The target is a bacterial protein containing a ParE-like toxin domain, and the sequence used here may be just one domain of it. Its binding site spans a set of β-strands and the helices beside them. The binder is a 94-residue minibinder, largely helical with a short strand.

Target sequence: MKSSVTKTFRKRLSELPKSIQEQAVKAYALWKKDPYHPSLQFKRVSQRQPIYSARVTISYRVLGLLESNHIYWYWIGTHDEYDELLKRM

Starting binder sequence: GPNLEMIGIYEQILADLEEGGDDGDGLVQPDIEGGDSEEAYAAQFRAAIDPDAREELFATLSPAQRARHERDNRYYKREDKRLLRRVIPSMKAQ

All structures and binding effects described here are computed, and none has been checked by experiment. Each round makes one or more replacements in the reference, meaning the best binder so far. Replacements carry forward only when they improve the prediction.

## Round 1: I13→V/G24→D

The pair I13→V/G24→D is predicted to be harmful. In the binder's first helix, I13 rests against target L65 and Y72, whereas valine, one carbon smaller, reaches only Y72. Binder loop position 24 also loses its backbone hydrogen bond to target R10. Either replacement could be responsible.

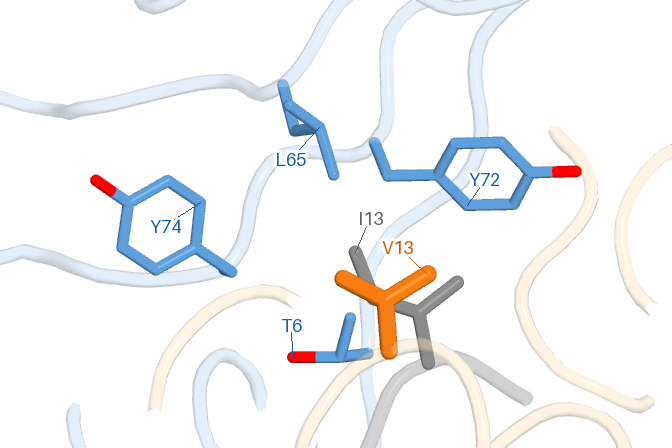
I13→V with target T6, L65, Y72 and Y74, showing the old side chain in gray, the new one in orange and target residues in blue. In every panel, a dashed line is a polar contact in that particular model; the text goes by what most predictions agree on, which may be fewer bonds.

## Round 2: F45→H

With F45→H, predicted affinity is much lower. On the binder's second helix, F45 nestles among target F9, L13, A24, V25 and Y28. Histidine keeps only V25 and Y28, which suggests that its smaller, more polar ring fills this hydrophobic pocket poorly.

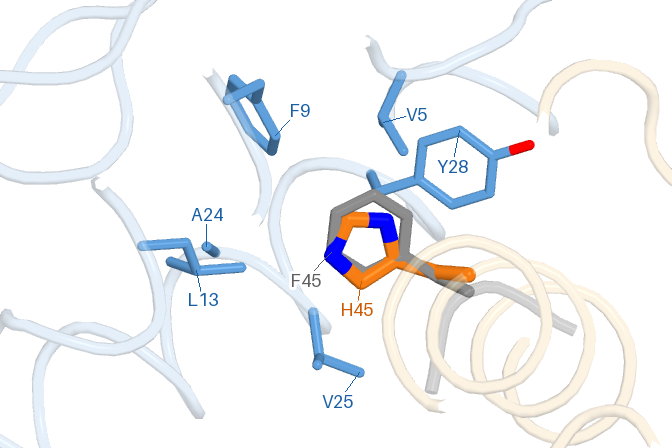
F45→H among target V5, F9, L13, A24, V25 and Y28.

## Round 3: I13→K

I13→K is predicted to diminish binding sharply. Lysine still touches target Y72 but loses L65. Hydrogen bonds from binder Y10 to target E67 and from binder D16 to the backbone of target K7 also disappear. A charge on this nonpolar patch probably disturbs how the helix sits.

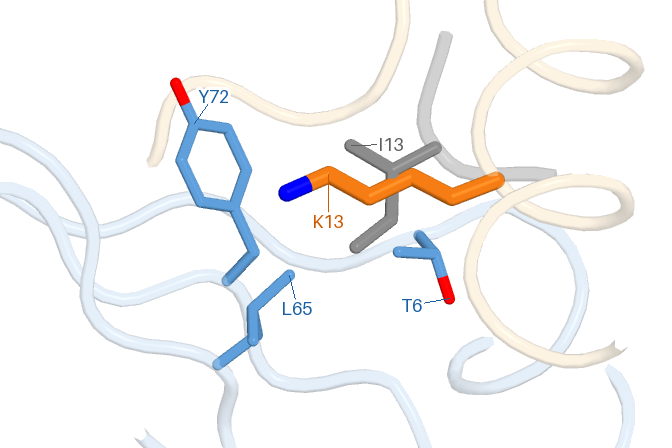
I13→K beside target T6, L65 and Y72.

## Round 4: G26→F/L27→R

The G26→F/L27→R variant is predicted to bind worse. On the binder's strand, L27 lies against target S4, T6 and Y72, and arginine trades that packing for a hydrogen bond to target H70. In the adjoining loop, phenylalanine loses the glycine's backbone hydrogen bond to target R10 and only grazes S4 and V5. The separate costs of these losses are unknown.

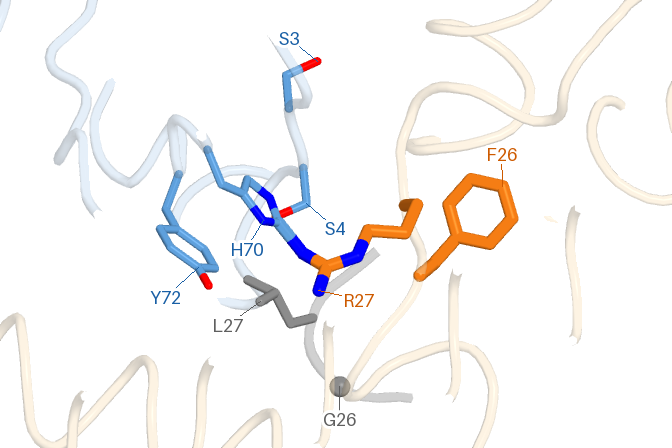
G26→F/L27→R near target S3, S4, H70 and Y72, with the old binder overlaid on the new pose.

## Round 5: P30→I

P30→I is predicted to boost binding, and this design becomes the reference. Just past the binder's strand, proline contacts only target Y28. Isoleucine keeps that contact, adds target S3, S4 and V5, and forms a backbone-to-backbone hydrogen bond with S3. Proline has no amide hydrogen to donate, so replacing it plausibly extends the pairing between binder and target strands while also improving packing.

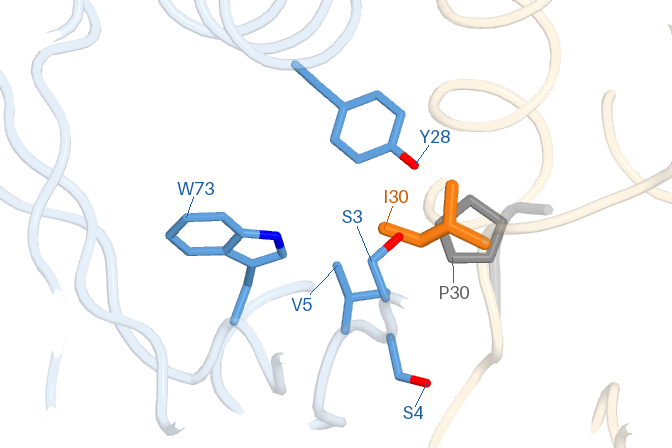
P30→I with target S3, S4, V5, Y28 and W73.

## Round 6: I13→D/Q29→H

I13→D/Q29→H is expected to hurt. Aspartate hydrogen-bonds to target T8 but gives up packing against L65 and Y72. Histidine, on the binder's strand, gains contact with target K2 and a hydrogen bond to the S3 backbone. The binder shifts, and its M6 leaves target Q49 and I51. Lost hydrophobic packing is a likely cause, though neither replacement is tested alone.

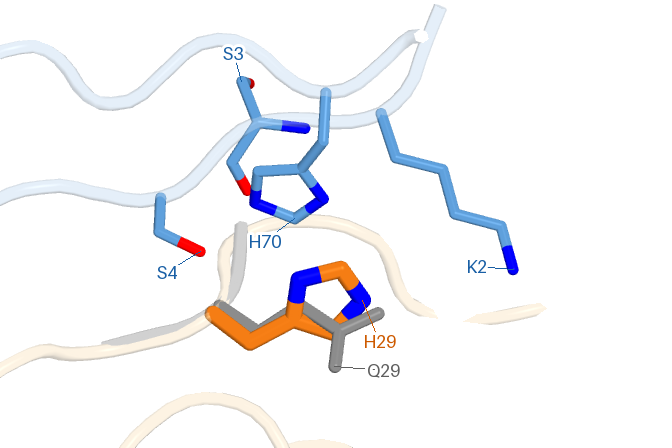
Q29→H near target K2, S3, S4 and H70.

## Round 7: G24→Q

G24→Q is predicted to be harmless but offers no gain, so the reference stands. In the reference, this loop glycine only brushes target R10, while glutamine makes a backbone hydrogen bond to it. The contacts do not explain why that bond brings no benefit.

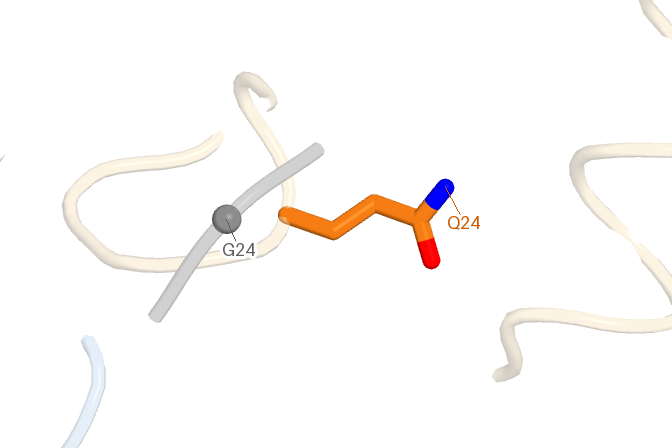
G24→Q, with no target residue close enough to be drawn.

## Round 8: S37→A/E38→S

Predicted affinity is essentially unchanged by S37→A/E38→S. These positions lie where the binder's second helix begins. Before and after, both skim target K33 and position 38 also skims A29, so there is probably little to gain or lose.

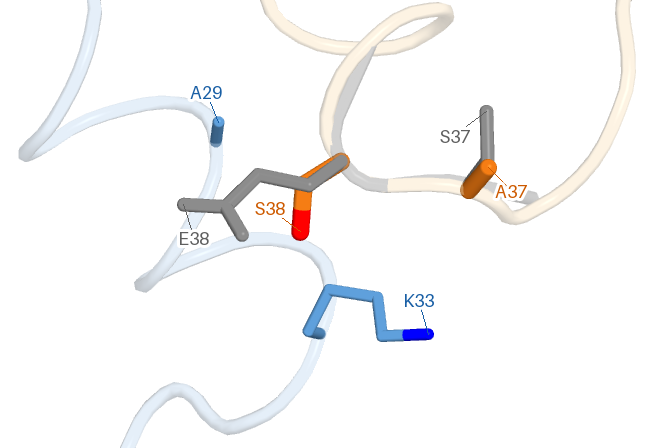
S37→A/E38→S near target A29 and K33.

## Round 9: Q12→E/R46→K

Q12→E/R46→K is predicted to be neutral. Glutamate in the binder's first helix gains a hydrogen bond to target T8. In the second helix, lysine keeps arginine's contact with target V25 but loses its salt bridge to E22. The effects may cancel, or both may be small.

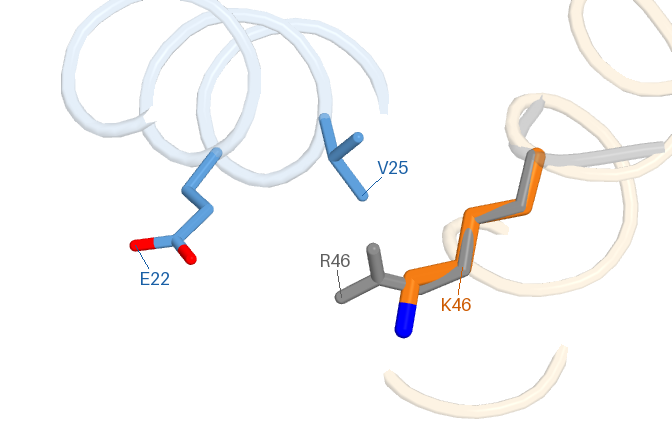
R46→K beside target E22 and V25.

## Round 10: Y10→R/F45→I

Y10→R/F45→I is predicted to be very harmful. In the binder's first helix, Y10 lies against target Q49 and L65 and hydrogen-bonds to E67. Arginine makes a hydrogen bond to Q49 and a salt bridge to E67, but loses the packing. Isoleucine at binder position 45 loses target F9, L13 and A24, just as histidine does. An underfilled pocket fits both results, although arginine may add to the cost.

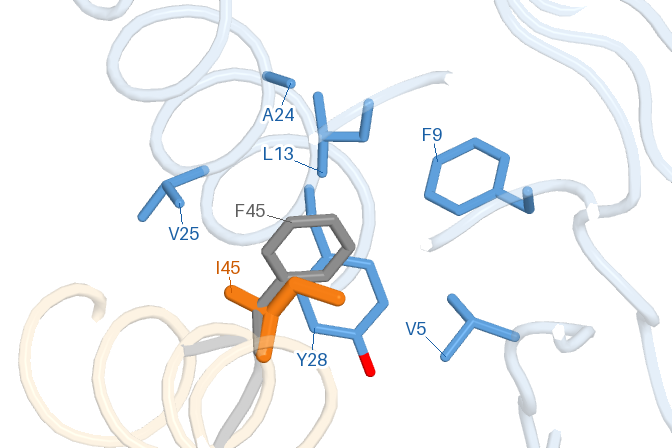
F45→I among target V5, F9, L13, A24, V25 and Y28.

## Round 11: Y10→V

Predicted affinity is lower with Y10→V. Valine loses tyrosine's contact with target Q49 and its hydrogen bond to E67, and scarcely reaches L65. Nearby, binder I13 slips off target L65 and Y72. Valine seems too short to span the gap between helix and target.

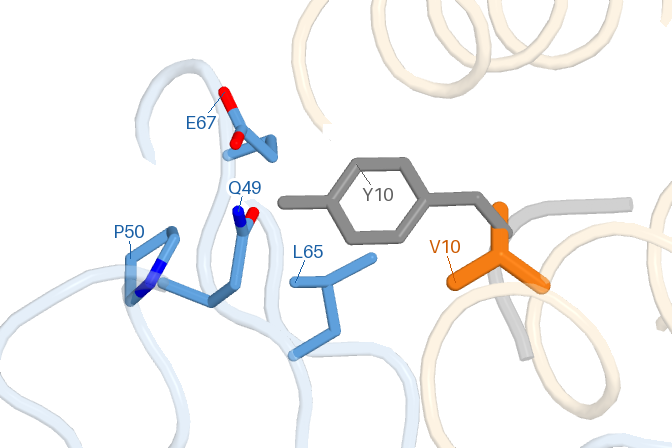
Y10→V with target Q49, P50, L65 and E67.

## Round 12: I30→K/A42→G

The I30→K/A42→G variant is predicted to bind far worse. Lysine makes no lasting target contact, forfeiting isoleucine's packing and its backbone bond to target S3. The backbone bond between binder V28 and target V5 goes too. Binder position 42 remains at the fringe of target V25 and A29. Disrupted strand pairing is the likelier cause, but glycine could also destabilize the second helix.

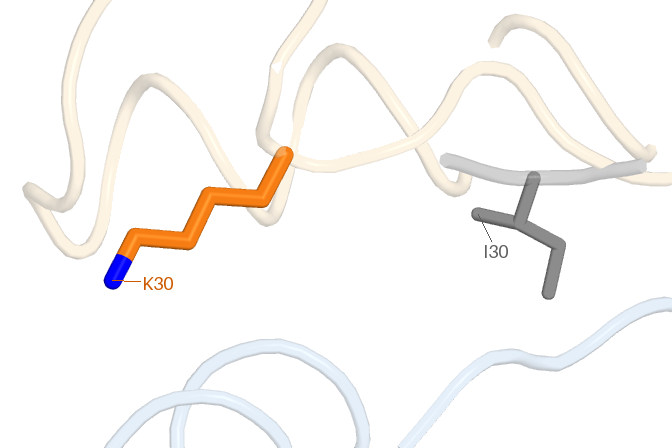
I30→K, with the old binder overlaid on the new pose and no target residue near enough to be drawn.

## Round 13: E5→M/A42→K

E5→M/A42→K is expected neither to help nor to hurt. Methionine in the binder's first helix gives up a salt bridge to target R88, but still touches that residue and adds M89. Lysine reaches target V25 and K26. The salt bridge appears replaceable, at least alongside this new packing.

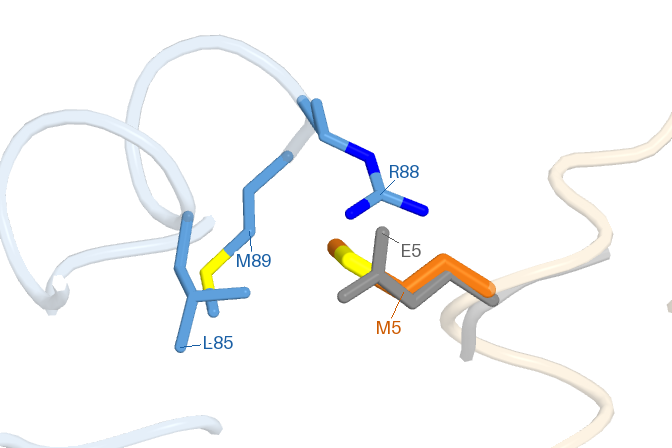
E5→M near target L85, R88 and M89.

## Round 14: L27→V/Y76→W

L27→V/Y76→W leaves predicted binding about the same. Valine, which generally suits strands, loses target S4 but retains T6 and Y72. In the binder's fourth helix, tryptophan touches target K2 as tyrosine does. Both replacements conserve the side chain's character, which may explain the tolerance.

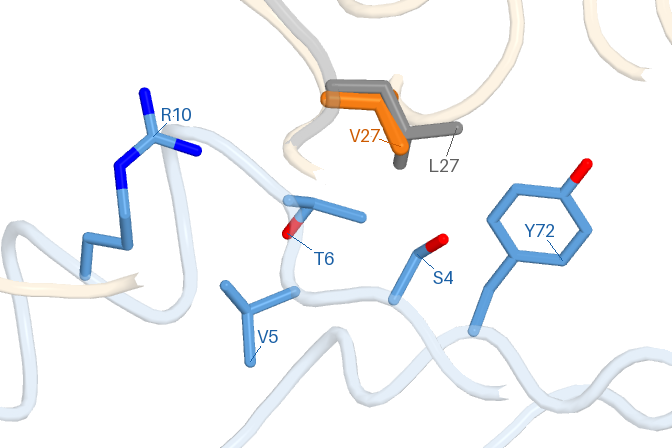
L27→V with target S4, V5, T6, R10 and Y72.

## Round 15: Y10→F/D80→Y

Y10→F/D80→Y is predicted to be helpful, and both replacements join I30 in the reference. Lacking tyrosine's hydroxyl, binder F10 loses the hydrogen bond to target E67 and settles against I51, L65 and Y74. In the fourth helix, binder Y80 exchanges aspartate's hydrogen bonds to target H70 and Y72 for broader packing across T6, L65 and Y72. This face seems to reward nonpolar coverage, though the credit belongs to the pair.

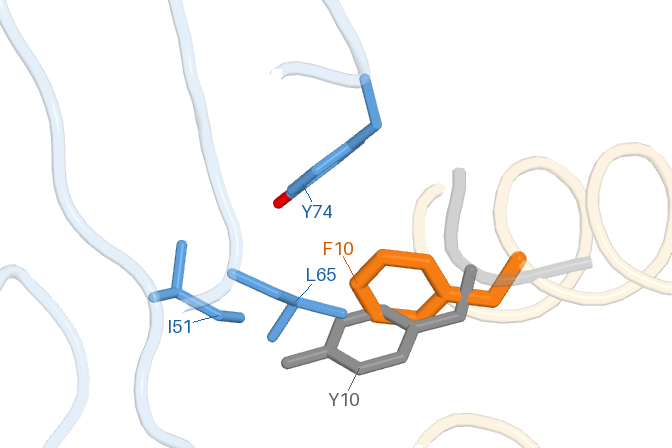
Y10→F beside target I51, L65 and Y74, with the old binder overlaid on the new pose.

## Round 16: A42→S/V87→Y

With A42→S/V87→Y, predicted affinity holds level. Serine, like alanine, hardly engages target V25 and A29. Tyrosine in the fourth helix keeps valine's contact with target Q49 and adds P50, L65 and a hydrogen bond to E67. However, binder F10 loses target I51 and L65, so the gains may be offset.

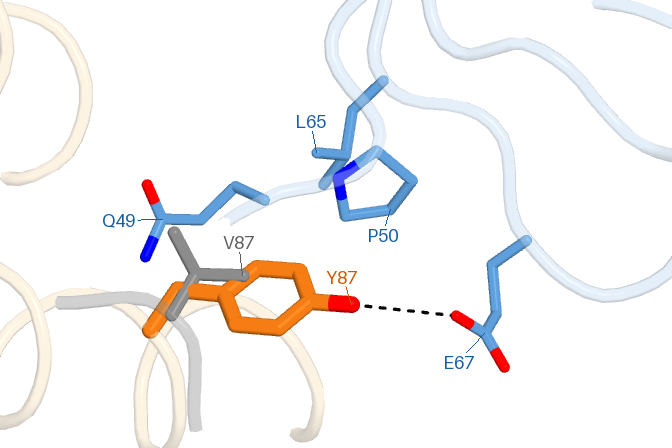
V87→Y with target Q49, P50, L65 and E67.

## Round 17: F10→L

F10→L is predicted to be harmless, without improving on the reference. Leucine keeps target Y74 but loses I51 and L65, while binder M6 picks up target M89. An aromatic ring at position 10 appears optional in this design.

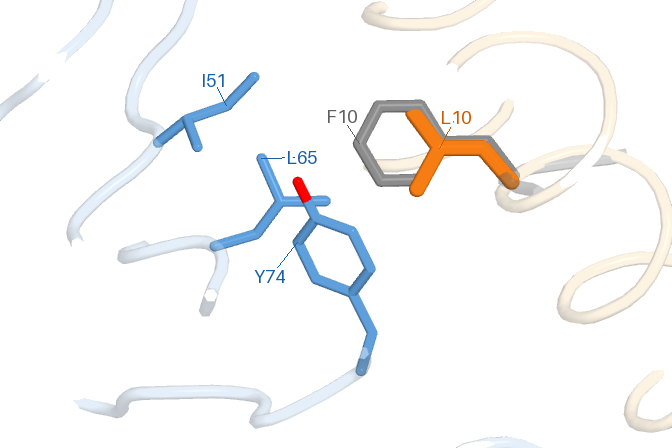
F10→L near target I51, L65 and Y74.

## Round 18: D31→N/E38→S

D31→N/E38→S has no clear effect on predicted binding. In the loop after the binder's strand, asparagine preserves the contact with target K2 and the hydrogen bond to the S3 backbone, but loses the salt bridge to K32. Binder position 38 stays peripheral. The charge at position 31 therefore seems dispensable.

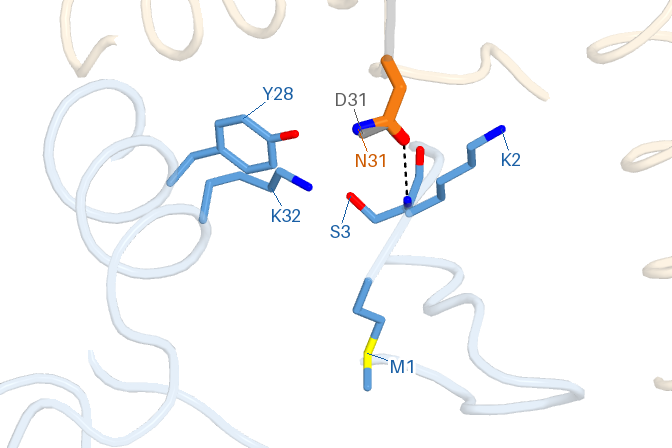
D31→N with target M1, K2, S3, Y28 and K32.

## Round 19: F10→W/D25→N

The F10→W/D25→N variant is predicted to bind about as well as the reference, which is retained. Tryptophan keeps target I51, L65 and Y74 and adds Q49. Asparagine at binder loop position 25 loses salt bridges to target K7 and R10 but keeps a backbone hydrogen bond to R10. Extra packing may balance the lost charge, or neither may matter much.

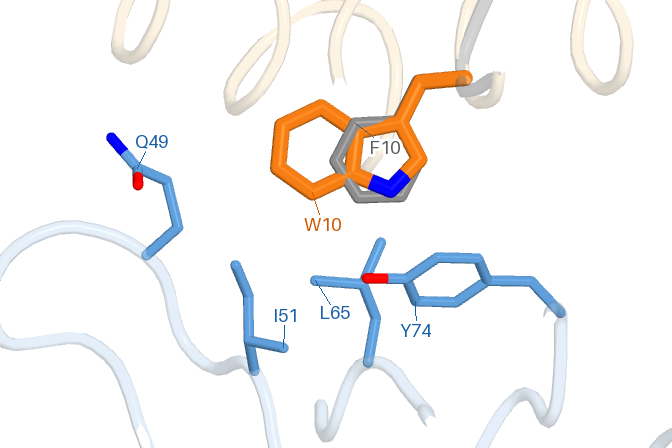
F10→W among target Q49, I51, L65 and Y74.

## What this target wants

The best design overall carries Y10→F/P30→I/D80→Y, from rounds 5 and 15. It is predicted to bind far better than the starting binder, and its interface is modeled with confidence.

Final binder sequence: GPNLEMIGIFEQILADLEEGGDDGDGLVQIDIEGGDSEEAYAAQFRAAIDPDAREELFATLSPAQRARHERDNRYYKREYKRLLRRVIPSMKAQ

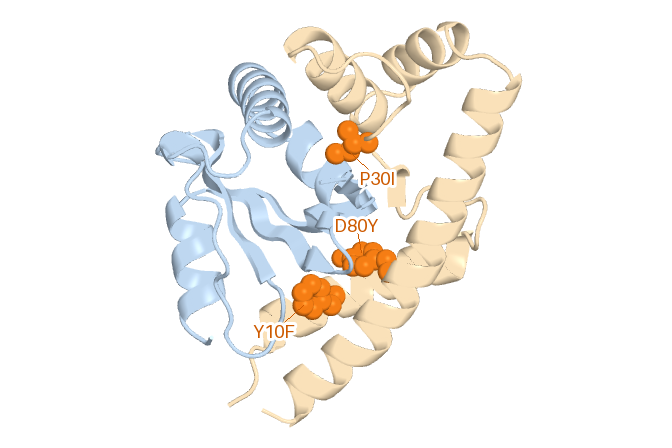
The final complex, with the target in pale blue, the binder in pale orange and side chains that differ from the start as orange spheres.

On the target's helical side, the predictions favor phenylalanine at binder position 45, filling the pocket formed by target F9, L13, A24, V25 and Y28. Along the target's first strand, they favor backbone pairing from binder V28 and I30 to target V5 and S3. Position 30 does best with a nonpolar residue that has a free backbone NH, and position 27 accommodates leucine or valine.

Across the target surface around L65, Y72 and Y74, the predictions favor isoleucine at binder position 13 and a sizable hydrophobic residue at position 10, paired with tyrosine at 80. In that setting phenylalanine, leucine and tryptophan all serve at position 10, whereas valine falls short in the earlier design with D80.

The models argue against smaller or more polar residues at binder position 45, charge at 13 and proline at 30. Charge at 27 or 30 is also suspect, though tested only in pairs. Binder positions 37 and 38 and several salt bridges tolerate change, so the predictions favor securing hydrophobic packing and strand pairing first.